The stretch of FMN reductase (NADH) RutF covered by this small helical binder is mixed in character. Arginines give it positive charge, a glutamate adds a negative spot, and between them lie greasy patches of isoleucine, leucine, alanine and aromatic side chains, edged by polar loops. The binder meets it with an N-terminal loop and two helices. Every structure and every binding effect described here was computed; none was measured at the bench.

Target sequence: MNLTSDFRNAMAQLGSAITIITTDGPAGRFGFTASAVCSVTDSPPTLLVCMNRSSFAHAKFKENGVLCVNVLSGQHQNLSAIFANSQLRSEERFLHEQWLTLETGSPVLATAVASVDCTLSTSHEVGSHSVFYCEVRQIRHHQAGDGLVWFNRQFHTLSAQPYR

Starting binder sequence: QDLLDFESDDELEEYVDDQINQARAIFGSGSSDSALQKFLREANRRELEFLLKIARARGNKEAERKVEEAFKKYYQ

Co-folded model of the target and the binder:
Amino acid sequence: MNLTSDFRNAMAQLGSAITIITTDGPAGRFGFTASAVCSVTDSPPTLLVCMNRSSFAHAKFKENGVLCVNVLSGQHQNLSAIFANSQLRSEERFLHEQWLTLETGSPVLATAVASVDCTLSTSHEVGSHSVFYCEVRQIRHHQAGDGLVWFNRQFHTLSAQPYR
Amino acid sequence: QDLLDFESDDELEEYVDDQINQARAIFGSGSSDSALQKFLREANRRELEFLLKIARARGNKEAERKVEEAFKKYYQ
């Protein structure tokens, strides 16, 4: 038993919302599926995103300097798989949904539970990943009724209807 | 196009499991004739083909067997 394997097993039990993080700008339009998103503070509204530095799009996100966090609902399970597929080019990933823009020009998923449009403030490298600190510029909400969660290495749909 | 860099055999095998689960969902969803369904099948096939190459390059026989079984079941 090694620490790396134990860590991956533990994180698989930490239920996480699934998002698609997008960018557009001088470096082009890109997006990827992510769960490593966290609010940092609301004064001013700030979130962080972790991104693997070996990803083709990593340098593109840094060059564009903007991103949008699109929070997914259960209806987006196929879309999350598309944006996680290493063999699909950017243009192939964006084909099957309607995409809008807000202040930054980053692609906004029309049906997302919420879309959080951001500028990249600073970044830090930690091992294989960068932590991007993102200042929120604009937010769009959509009534989806549920959320998409990754738990125990499986997709789960969580209803917006609370239950005791 | 992301580079897949697996730090361990366990990580590769888990990712293979994820892609096979996606195949099961795609083929279990009913109509096979929609443009979206054809796109999803092709995309999943391409990812599994890539993973087969990685499994062979790493000598991971468990991942290799899993992917070969998935091809037989879903993709001939």

In the starting model, the binder's loop residue Asp2 bonded to the target's Ser55 and Ser86 and paired with Arg93. On the first helix, Glu11 lay against the target's Arg8 and Glu14 formed a salt bridge with Arg153. On the second, Phe39 packed among the target's Ile82, Leu88, Glu92 and His96, while Arg46 paired with Glu92. This design was the first incumbent, the running best against which each trial was compared.

#### Trial 1: positions 7, 15 and 47

The changes were glutamate 7 to serine, tyrosine 15 to histidine and glutamate 47 to aspartate. Loop residue Glu7 and first-helix Tyr15 made only marginal contacts. Glu47, on the second helix, packed on the target's Asn85 and Ser86 and hydrogen-bonded to Ser86.

Predicted binding change for the trio: a large decrease. The incumbent stayed. The variant could not be placed reliably, so its contacts are unknown. Aspartate's shorter side chain may have reached Ser86 less well, but the three changes cannot be separated.

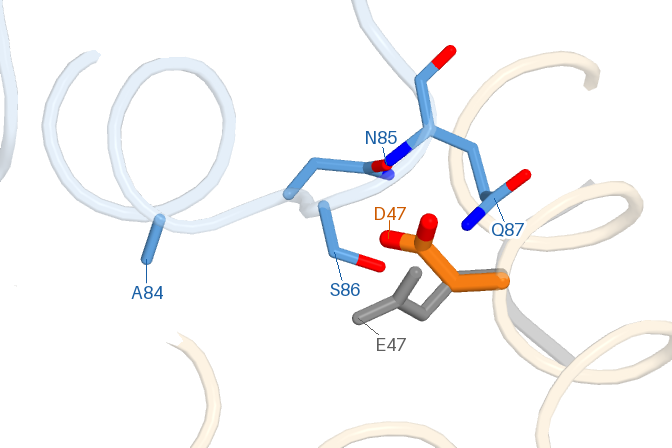
Glutamate 47 to aspartate, laid onto the earlier pose, near the target's Ala84, Asn85, Ser86 and Gln87, with the old side chain gray, the new one orange and the target blue. Each close-up shows one of several predicted models, with close polar atoms joined by dashes; a bond that most other predictions lack is treated as absent in the text.

#### Trial 2: positions 7, 11 and 46

Glutamate 7 to lysine, glutamate 11 to tryptophan and arginine 46 to asparagine were made together. Glu7 grazed the target's Thr4 and Ser128, and Glu11 packed on Arg8. Arg46, on the second helix, packed on Gln87, bonded to its backbone and formed a salt bridge with Glu92.

With these changes, the interface was predicted to become much weaker, and the incumbent was kept. No dependable pose emerged. One plausible cost is charge: asparagine cannot replace arginine's salt bridge with Glu92.

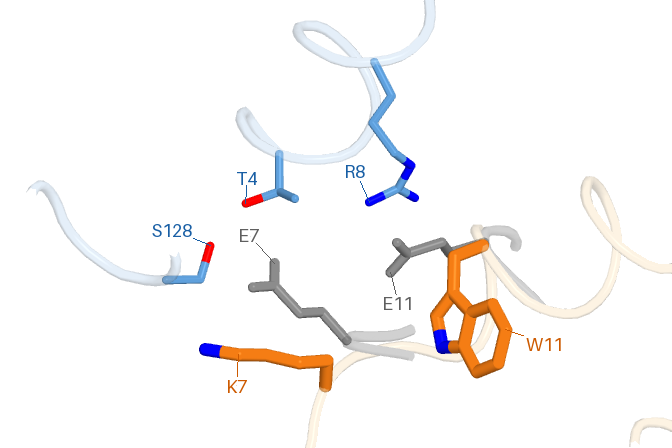
Glutamate 11 to tryptophan and glutamate 7 to lysine, laid onto the earlier pose, near the target's Thr4, Arg8 and Ser128.

#### Trial 3: position 44

The single change was asparagine 44 to tyrosine, on the second helix. Asn44 had only brushed the target's Asn85.

Predicted affinity after asparagine 44 to tyrosine stood far below that of the incumbent, which remained in place. The binding pose was uncertain, so no contacts explain the drop. The much larger tyrosine may have fitted poorly in this particular sequence.

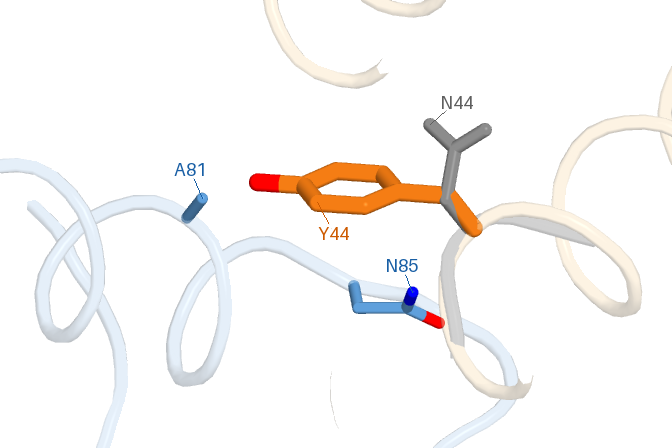
Asparagine 44 to tyrosine, laid onto the earlier pose, near the target's Ala81 and Asn85.

#### Trial 4: position 47

Again there was one change, glutamate 47 to leucine. As before, Glu47 packed on the target's Asn85 and Ser86 and hydrogen-bonded to Ser86.

The model suggested that glutamate 47 to leucine enhanced recognition of the target, a plain gain, and the variant became the incumbent. Leu47 gave up the bonds to Ser86 and packed on Asn85 and Gln87 instead; the binder's Arg46 also lost its bond to the backbone of Gln87. An uncharged, greasy side chain probably pays less to leave water, which could outweigh the lost bonds.

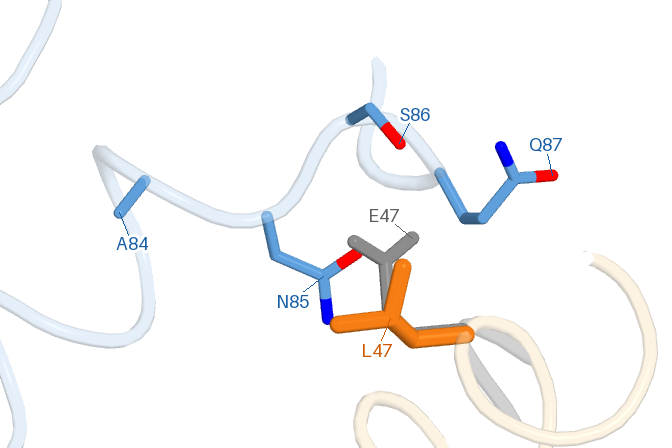
Glutamate 47 to leucine near the target's Ala84, Asn85, Ser86 and Gln87.

#### Trial 5: positions 1, 18 and 36

The changes were glutamine 1 to histidine, aspartate 18 to serine and leucine 36 to lysine. Gln1, in the loop, had no steady contact. Asp18, on the first helix, packed on the target's Arg153, and Leu36, on the second, packed on His96.

What was modelled here was the trio, and it appeared to impair binding, so the incumbent stood. The pose shifted. Lys36 kept His96 and gained a salt bridge with the target's Glu97, but Ser18 touched nothing steadily, and Glu14 lost its salt bridge with Arg8. Losing negative charge near the target's arginines may have contributed.

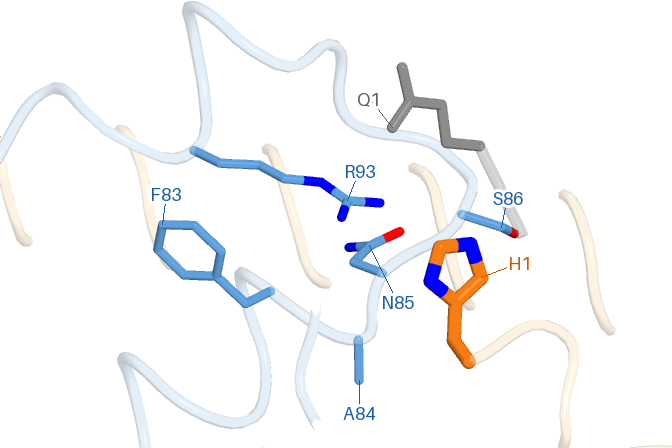
Glutamine 1 to histidine, with the old binder laid onto the new pose, near the target's Phe83, Ala84, Asn85, Ser86 and Arg93.

#### Trial 6: positions 21, 36 and 46

Asparagine 21 to arginine, leucine 36 to tyrosine and arginine 46 to glutamine came together. Asn21, on the first helix, had no steady contact; Leu36 packed on the target's His96; Arg46 packed on Gln87 and paired with Glu92.

Predicted binding change for this set: a large decrease, leaving the incumbent unchanged. The pose shifted again. Arg21 bonded to the backbone of Arg153 and Tyr36 reached both Ile82 and His96, yet Gln46 only grazed Gln87. The missing salt bridge with Glu92 is a likely part of the cost.

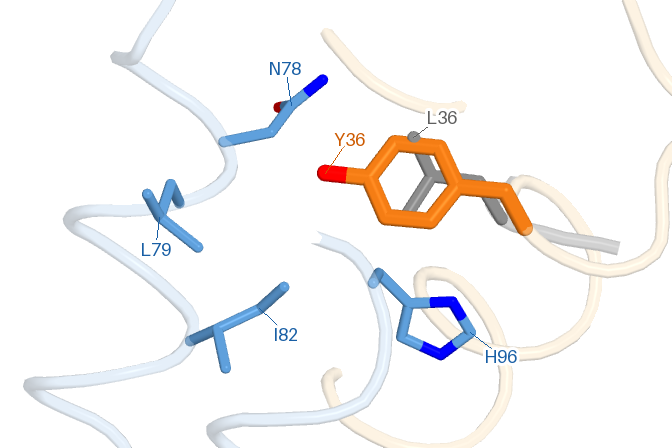
Leucine 36 to tyrosine near the target's Asn78, Leu79, Ile82 and His96.

#### Trial 7: positions 36, 39 and 46

This trial combined leucine 36 to lysine, phenylalanine 39 to tyrosine and arginine 46 to leucine, all on the second helix. Leu36 packed on the target's His96, Phe39 on Ile82, Leu88, Glu92 and His96, and Arg46 held Gln87 and Glu92.

Under these changes, the interface was expected to be far weaker. The incumbent was retained, and the new pose was unreliable. Tyrosine's added hydroxyl may have sat badly in a largely greasy spot, though the effects cannot be divided.

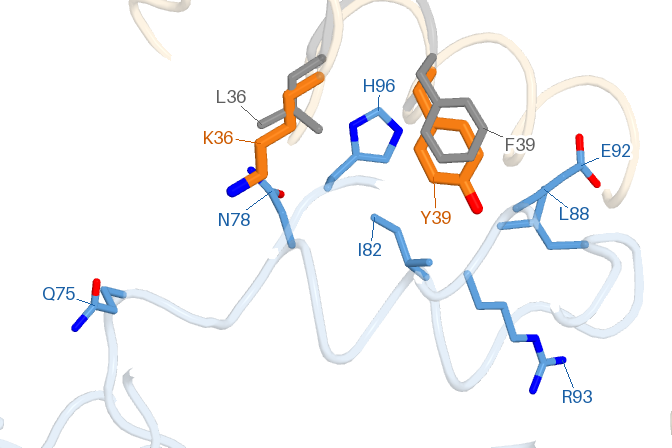
Phenylalanine 39 to tyrosine and leucine 36 to lysine, laid onto the earlier pose, near the target's Gln75, Asn78, Ile82, Leu88, Glu92, Arg93 and His96.

#### Trial 8: positions 10, 39 and 46

The changes were aspartate 10 to glutamate, phenylalanine 39 to arginine and arginine 46 to glutamate. First-helix Asp10 lightly touched the target's Ser5 and Arg8. Phe39 and Arg46 had the contacts described in trial 7.

Predicted affinity after the three changes stood far below the incumbent's, so nothing was carried forward. The model gave no trustworthy placement. Glu46 would probably have repelled the target's Glu92, where arginine had attracted it.

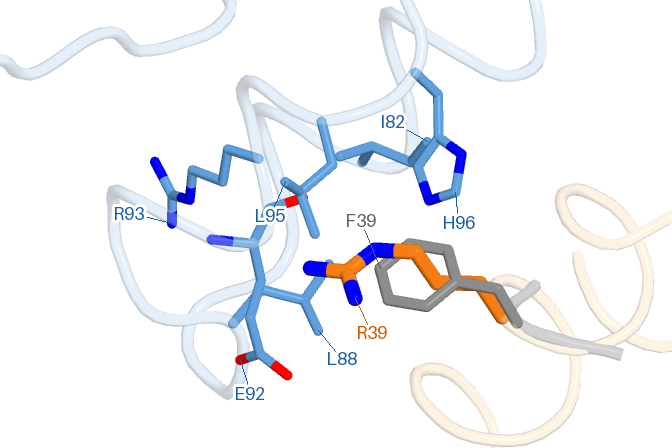
Phenylalanine 39 to arginine, laid onto the earlier pose, near the target's Ile82, Leu88, Glu92, Arg93, Leu95 and His96.

#### Trial 9: positions 18, 39 and 46

Aspartate 18 to histidine, phenylalanine 39 to tryptophan and arginine 46 to glutamine were tried together. Asp18 packed on the target's Arg153; Phe39 and Arg46 still held their usual partners.

The model suggested that this combination strongly hindered recognition of the target, and the incumbent survived. Its pose could not be trusted. Tryptophan is aromatic like phenylalanine but larger, and the space around Ile82 and Leu88 may not have accepted it.

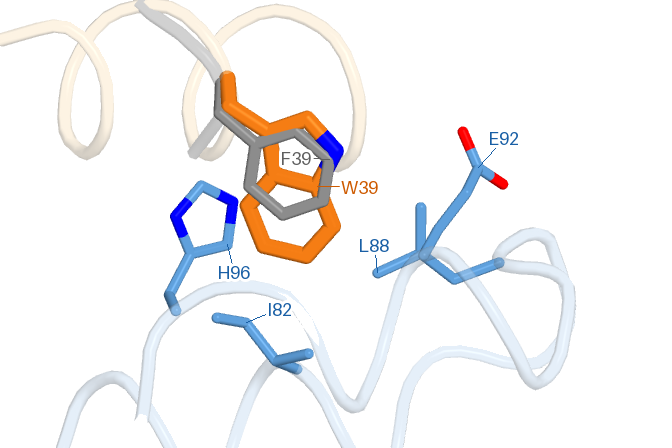
Phenylalanine 39 to tryptophan, laid onto the earlier pose, near the target's Ile82, Leu88, Glu92 and His96.

#### Trial 10: positions 7, 14 and 22

The changes were glutamine for glutamate 7, aspartate for glutamate 14 and isoleucine for glutamine 22. Glu7 skimmed the target's Thr4. Glu14 formed salt bridges with Arg8 and Arg153. Gln22, also on the first helix, only lightly touched Asn78, Ala81 and Phe155.

What was modelled here was all three changes, and they appeared to enhance binding plainly; the variant became the incumbent. Ile22 packed on the target's Ala81, Trp150 and Phe155, while Asp14 kept Arg8 and packed on Arg153. Greasy contact at position 22 is a reasonable explanation, but no single change was isolated.

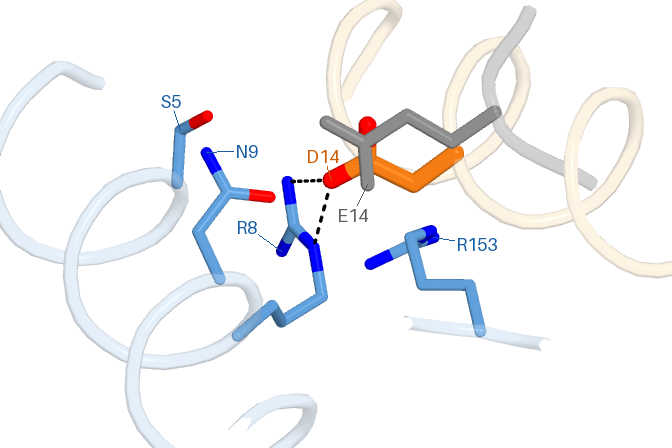
Glutamate 14 to aspartate near the target's Ser5, Arg8, Asn9 and Arg153.

#### Trial 11: positions 11, 14 and 22

Glutamate 11 to aspartate, aspartate 14 to glutamate and isoleucine 22 to phenylalanine were made on the first helix. Glu11 packed on the target's Arg8; Asp14 and Ile22 had the contacts just described.

Predicted binding change for the set: a large decrease, with the incumbent kept. Asp11 paired with Arg8, Glu14 paired with Arg153, and Phe22 touched more residues than before, adding Ser80 and Ala84. However, Asn21 lost its bond to the backbone of Arg153, and Leu4 came off Ser86. The bulkier ring may have disturbed its surroundings.

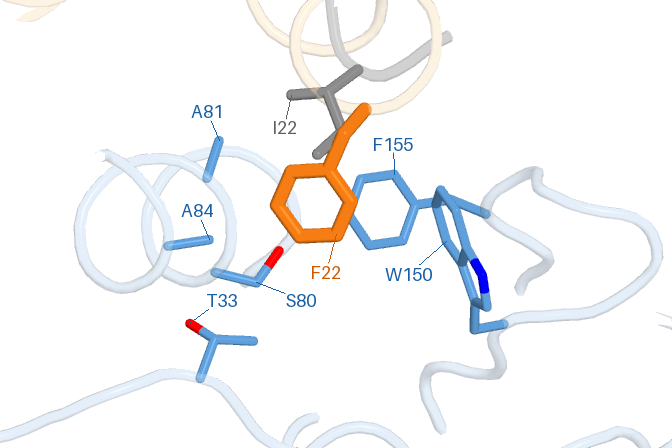
Isoleucine 22 to phenylalanine near the target's Thr33, Ser80, Ala81, Ala84, Trp150 and Phe155.

#### Trial 12: positions 3, 44 and 50

The changes were leucine 3 to tyrosine, asparagine 44 to tyrosine and phenylalanine 50 to alanine. Loop residue Leu3 brushed the target's Ser54, Asn44 brushed Asn85, and Phe50, on the second helix, packed on Gln87.

With these changes, the interface was predicted to become plainly stronger, and the variant became the incumbent. All three positions kept their former partners, and Phe39 regained packing on Glu92. These contacts hardly explain the gain. Tyrosine 44 had looked harmful alone in trial 3, so its effect seems to depend on the surrounding sequence.

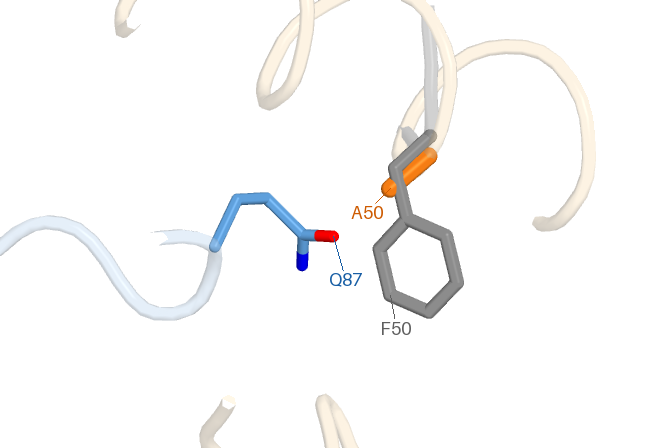
Phenylalanine 50 to alanine near the target's Gln87.

#### Trial 13: positions 2, 22 and 39

Aspartate 2 to glutamate, isoleucine 22 to arginine and phenylalanine 39 to glutamine were combined. Asp2 bonded to the backbones of the target's Phe56 and Ser86, Ile22 packed on Trp150 and Phe155, and Phe39 packed on Ile82, Leu88, Glu92 and His96.

Predicted affinity after the changes stood far below that of the incumbent, which stayed. Glu2 exchanged Phe56 for Ser55. Arg22 kept its aromatic neighbors, and Gln39 gained hydrogen bonds to Glu92's backbone and to His96. Asp14 lost its contacts with Arg153. Placing polar groups against greasy surface probably cost more than the new bonds returned.

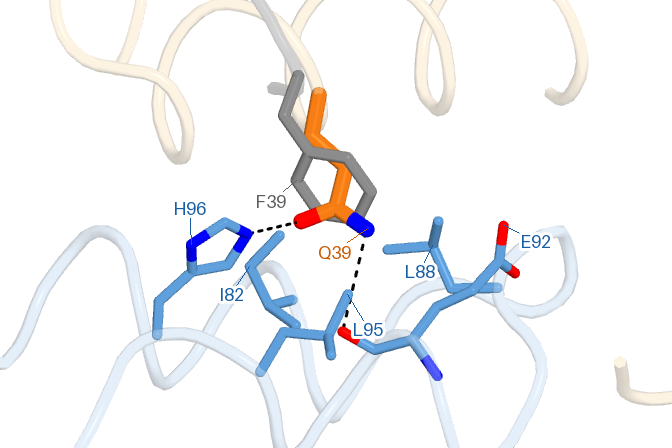
Phenylalanine 39 to glutamine near the target's Ile82, Leu88, Glu92, Leu95 and His96.

#### Trial 14: positions 11, 14 and 40

The changes were glutamate 11 to lysine, aspartate 14 to glutamate and leucine 40 to isoleucine. Glu11 packed on the target's Arg8, Asp14 paired with Arg8 and Arg153, and second-helix Leu40 packed on Asn78 and Ile82.

The model suggested that the trio hindered recognition of the target, and the incumbent remained. Most contacts survived, including both salt bridges at position 14. Lysine beside Arg8 places like charges together, a probable penalty.

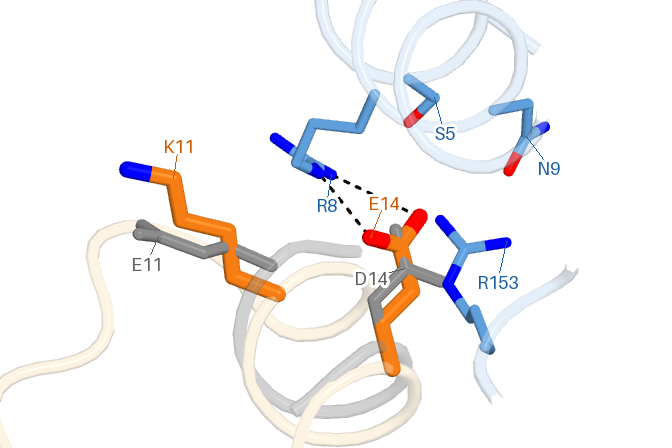
Aspartate 14 to glutamate and glutamate 11 to lysine near the target's Ser5, Arg8, Asn9 and Arg153.

#### Trial 15: position 4

Leucine 4 to histidine was the only change. Leu4, in the loop, packed on the target's Ser86.

What was modelled here was leucine 4 to histidine, and it appeared to leave binding about the same, so the incumbent was not replaced. His4 still packed on Ser86 and added a hydrogen bond to it, but Gln1 lost its packing on Arg89. The gain and loss may have roughly cancelled.

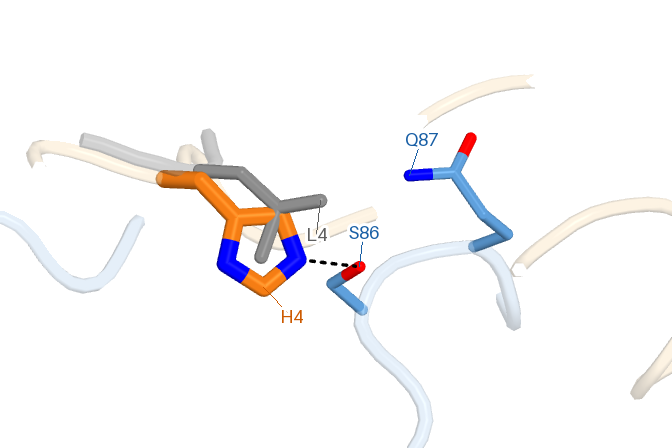
Leucine 4 to histidine near the target's Ser86 and Gln87.

#### Trial 16: positions 14, 15 and 22

Aspartate 14 to histidine, tyrosine 15 to lysine and isoleucine 22 to leucine were made together. Asp14 paired with the target's Arg8 and Arg153, Tyr15 grazed Ala84 and Ser86, and Ile22 packed on Trp150 and Phe155.

Predicted binding change for the trio: a large decrease, with no new incumbent. His14 kept only Arg8, and Leu22 exchanged Trp150 for Ala81. Asp18 also lost its salt bridge with Arg153. Weaker negative charge facing the arginines is the likeliest contributor.

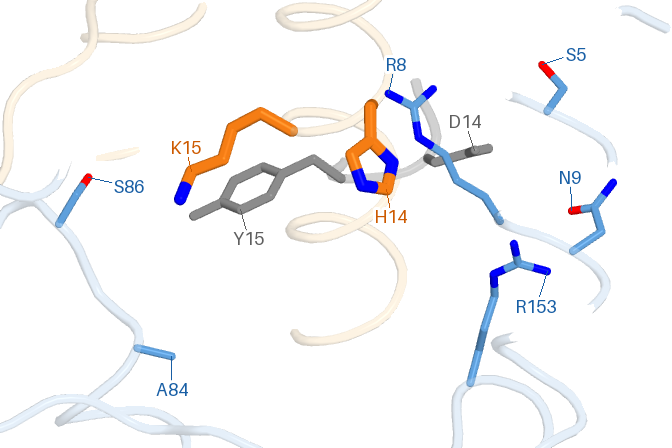
Aspartate 14 to histidine and tyrosine 15 to lysine near the target's Ser5, Arg8, Asn9, Ala84, Ser86 and Arg153.

#### Trial 17: positions 14, 44 and 47

The changes were aspartate 14 to glutamate, tyrosine 44 to serine and leucine 47 to glutamate. Asp14 held the target's two arginines, Tyr44 brushed Asn85, and Leu47 packed on Asn85 and Gln87.

Under these changes, the interface was predicted to become far weaker, and the incumbent held. No reliable pose was available. Restoring a charge at position 47 may have undone the benefit seen in trial 4, though the other changes could also have mattered.

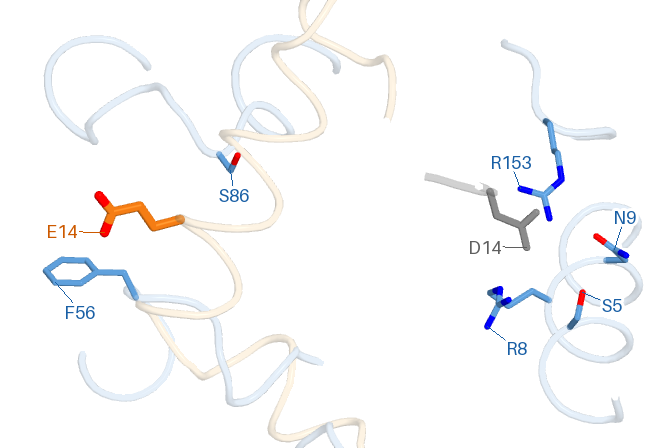
Aspartate 14 to glutamate, laid onto the earlier pose, near the target's Ser5, Arg8, Asn9, Phe56, Ser86 and Arg153.

#### The overall best and what the target wants

The best design was the variant from trial 12, predicted to bind far better than the start.

Final binder sequence: QDYLDFQSDDELEDYVDDQINIARAIFGSGSSDSALQKFLREAYRRLLEALLKIARARGNKEAERKVEEAFKKYYQ

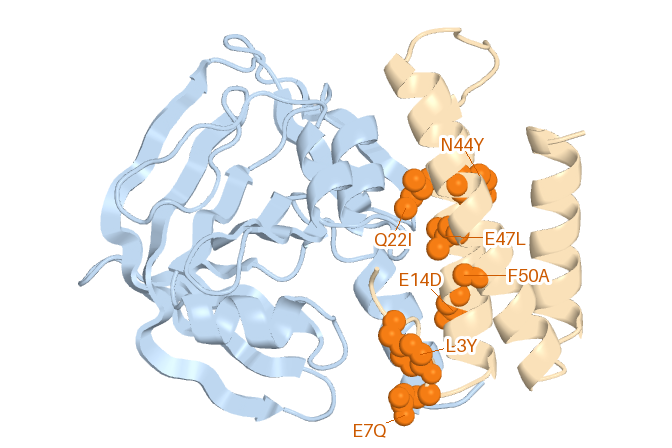
The whole final complex, with the target pale blue, the binder pale orange and the side chains that differ from the start shown as orange spheres.

On the first helix, the predictions favor acids at positions 11, 14 and 18, facing the target's Arg8 and Arg153. Lysine at 11 and histidine at 14 both appeared in losing combinations. Aspartate at 14 belongs to the best design, but whether it truly beats glutamate was never isolated. Position 22 favors isoleucine against Trp150 and Phe155; phenylalanine, arginine and leucine there all came in sets that fared far worse.

On the second helix, Phe39 looks central to the greasy patch around Ile82 and Leu88. Tyrosine, tryptophan, arginine and glutamine all accompanied large predicted losses, always alongside other changes. Leucines at 36 and 40 suit His96 and the Asn78–Ile82 surface, though their replacements were also tested only in groups. Arg46 is best kept for its salt bridge with Glu92: neutral or acidic substitutes appeared only in failing sets.

The clearest lesson is at position 47, where leucine alone improved on glutamate in the predictions. Alanine is accepted at 50, tyrosine at 44 depends on context, and position 4 tolerates leucine or histidine. In the loop, Asp2 is worth keeping for its bonds to Phe56 and Ser86. Above all, the predictions advise against positive charge beside the arginines, negative charge beside Glu92, and polar groups in the greasy patches, even when they offer new hydrogen bonds.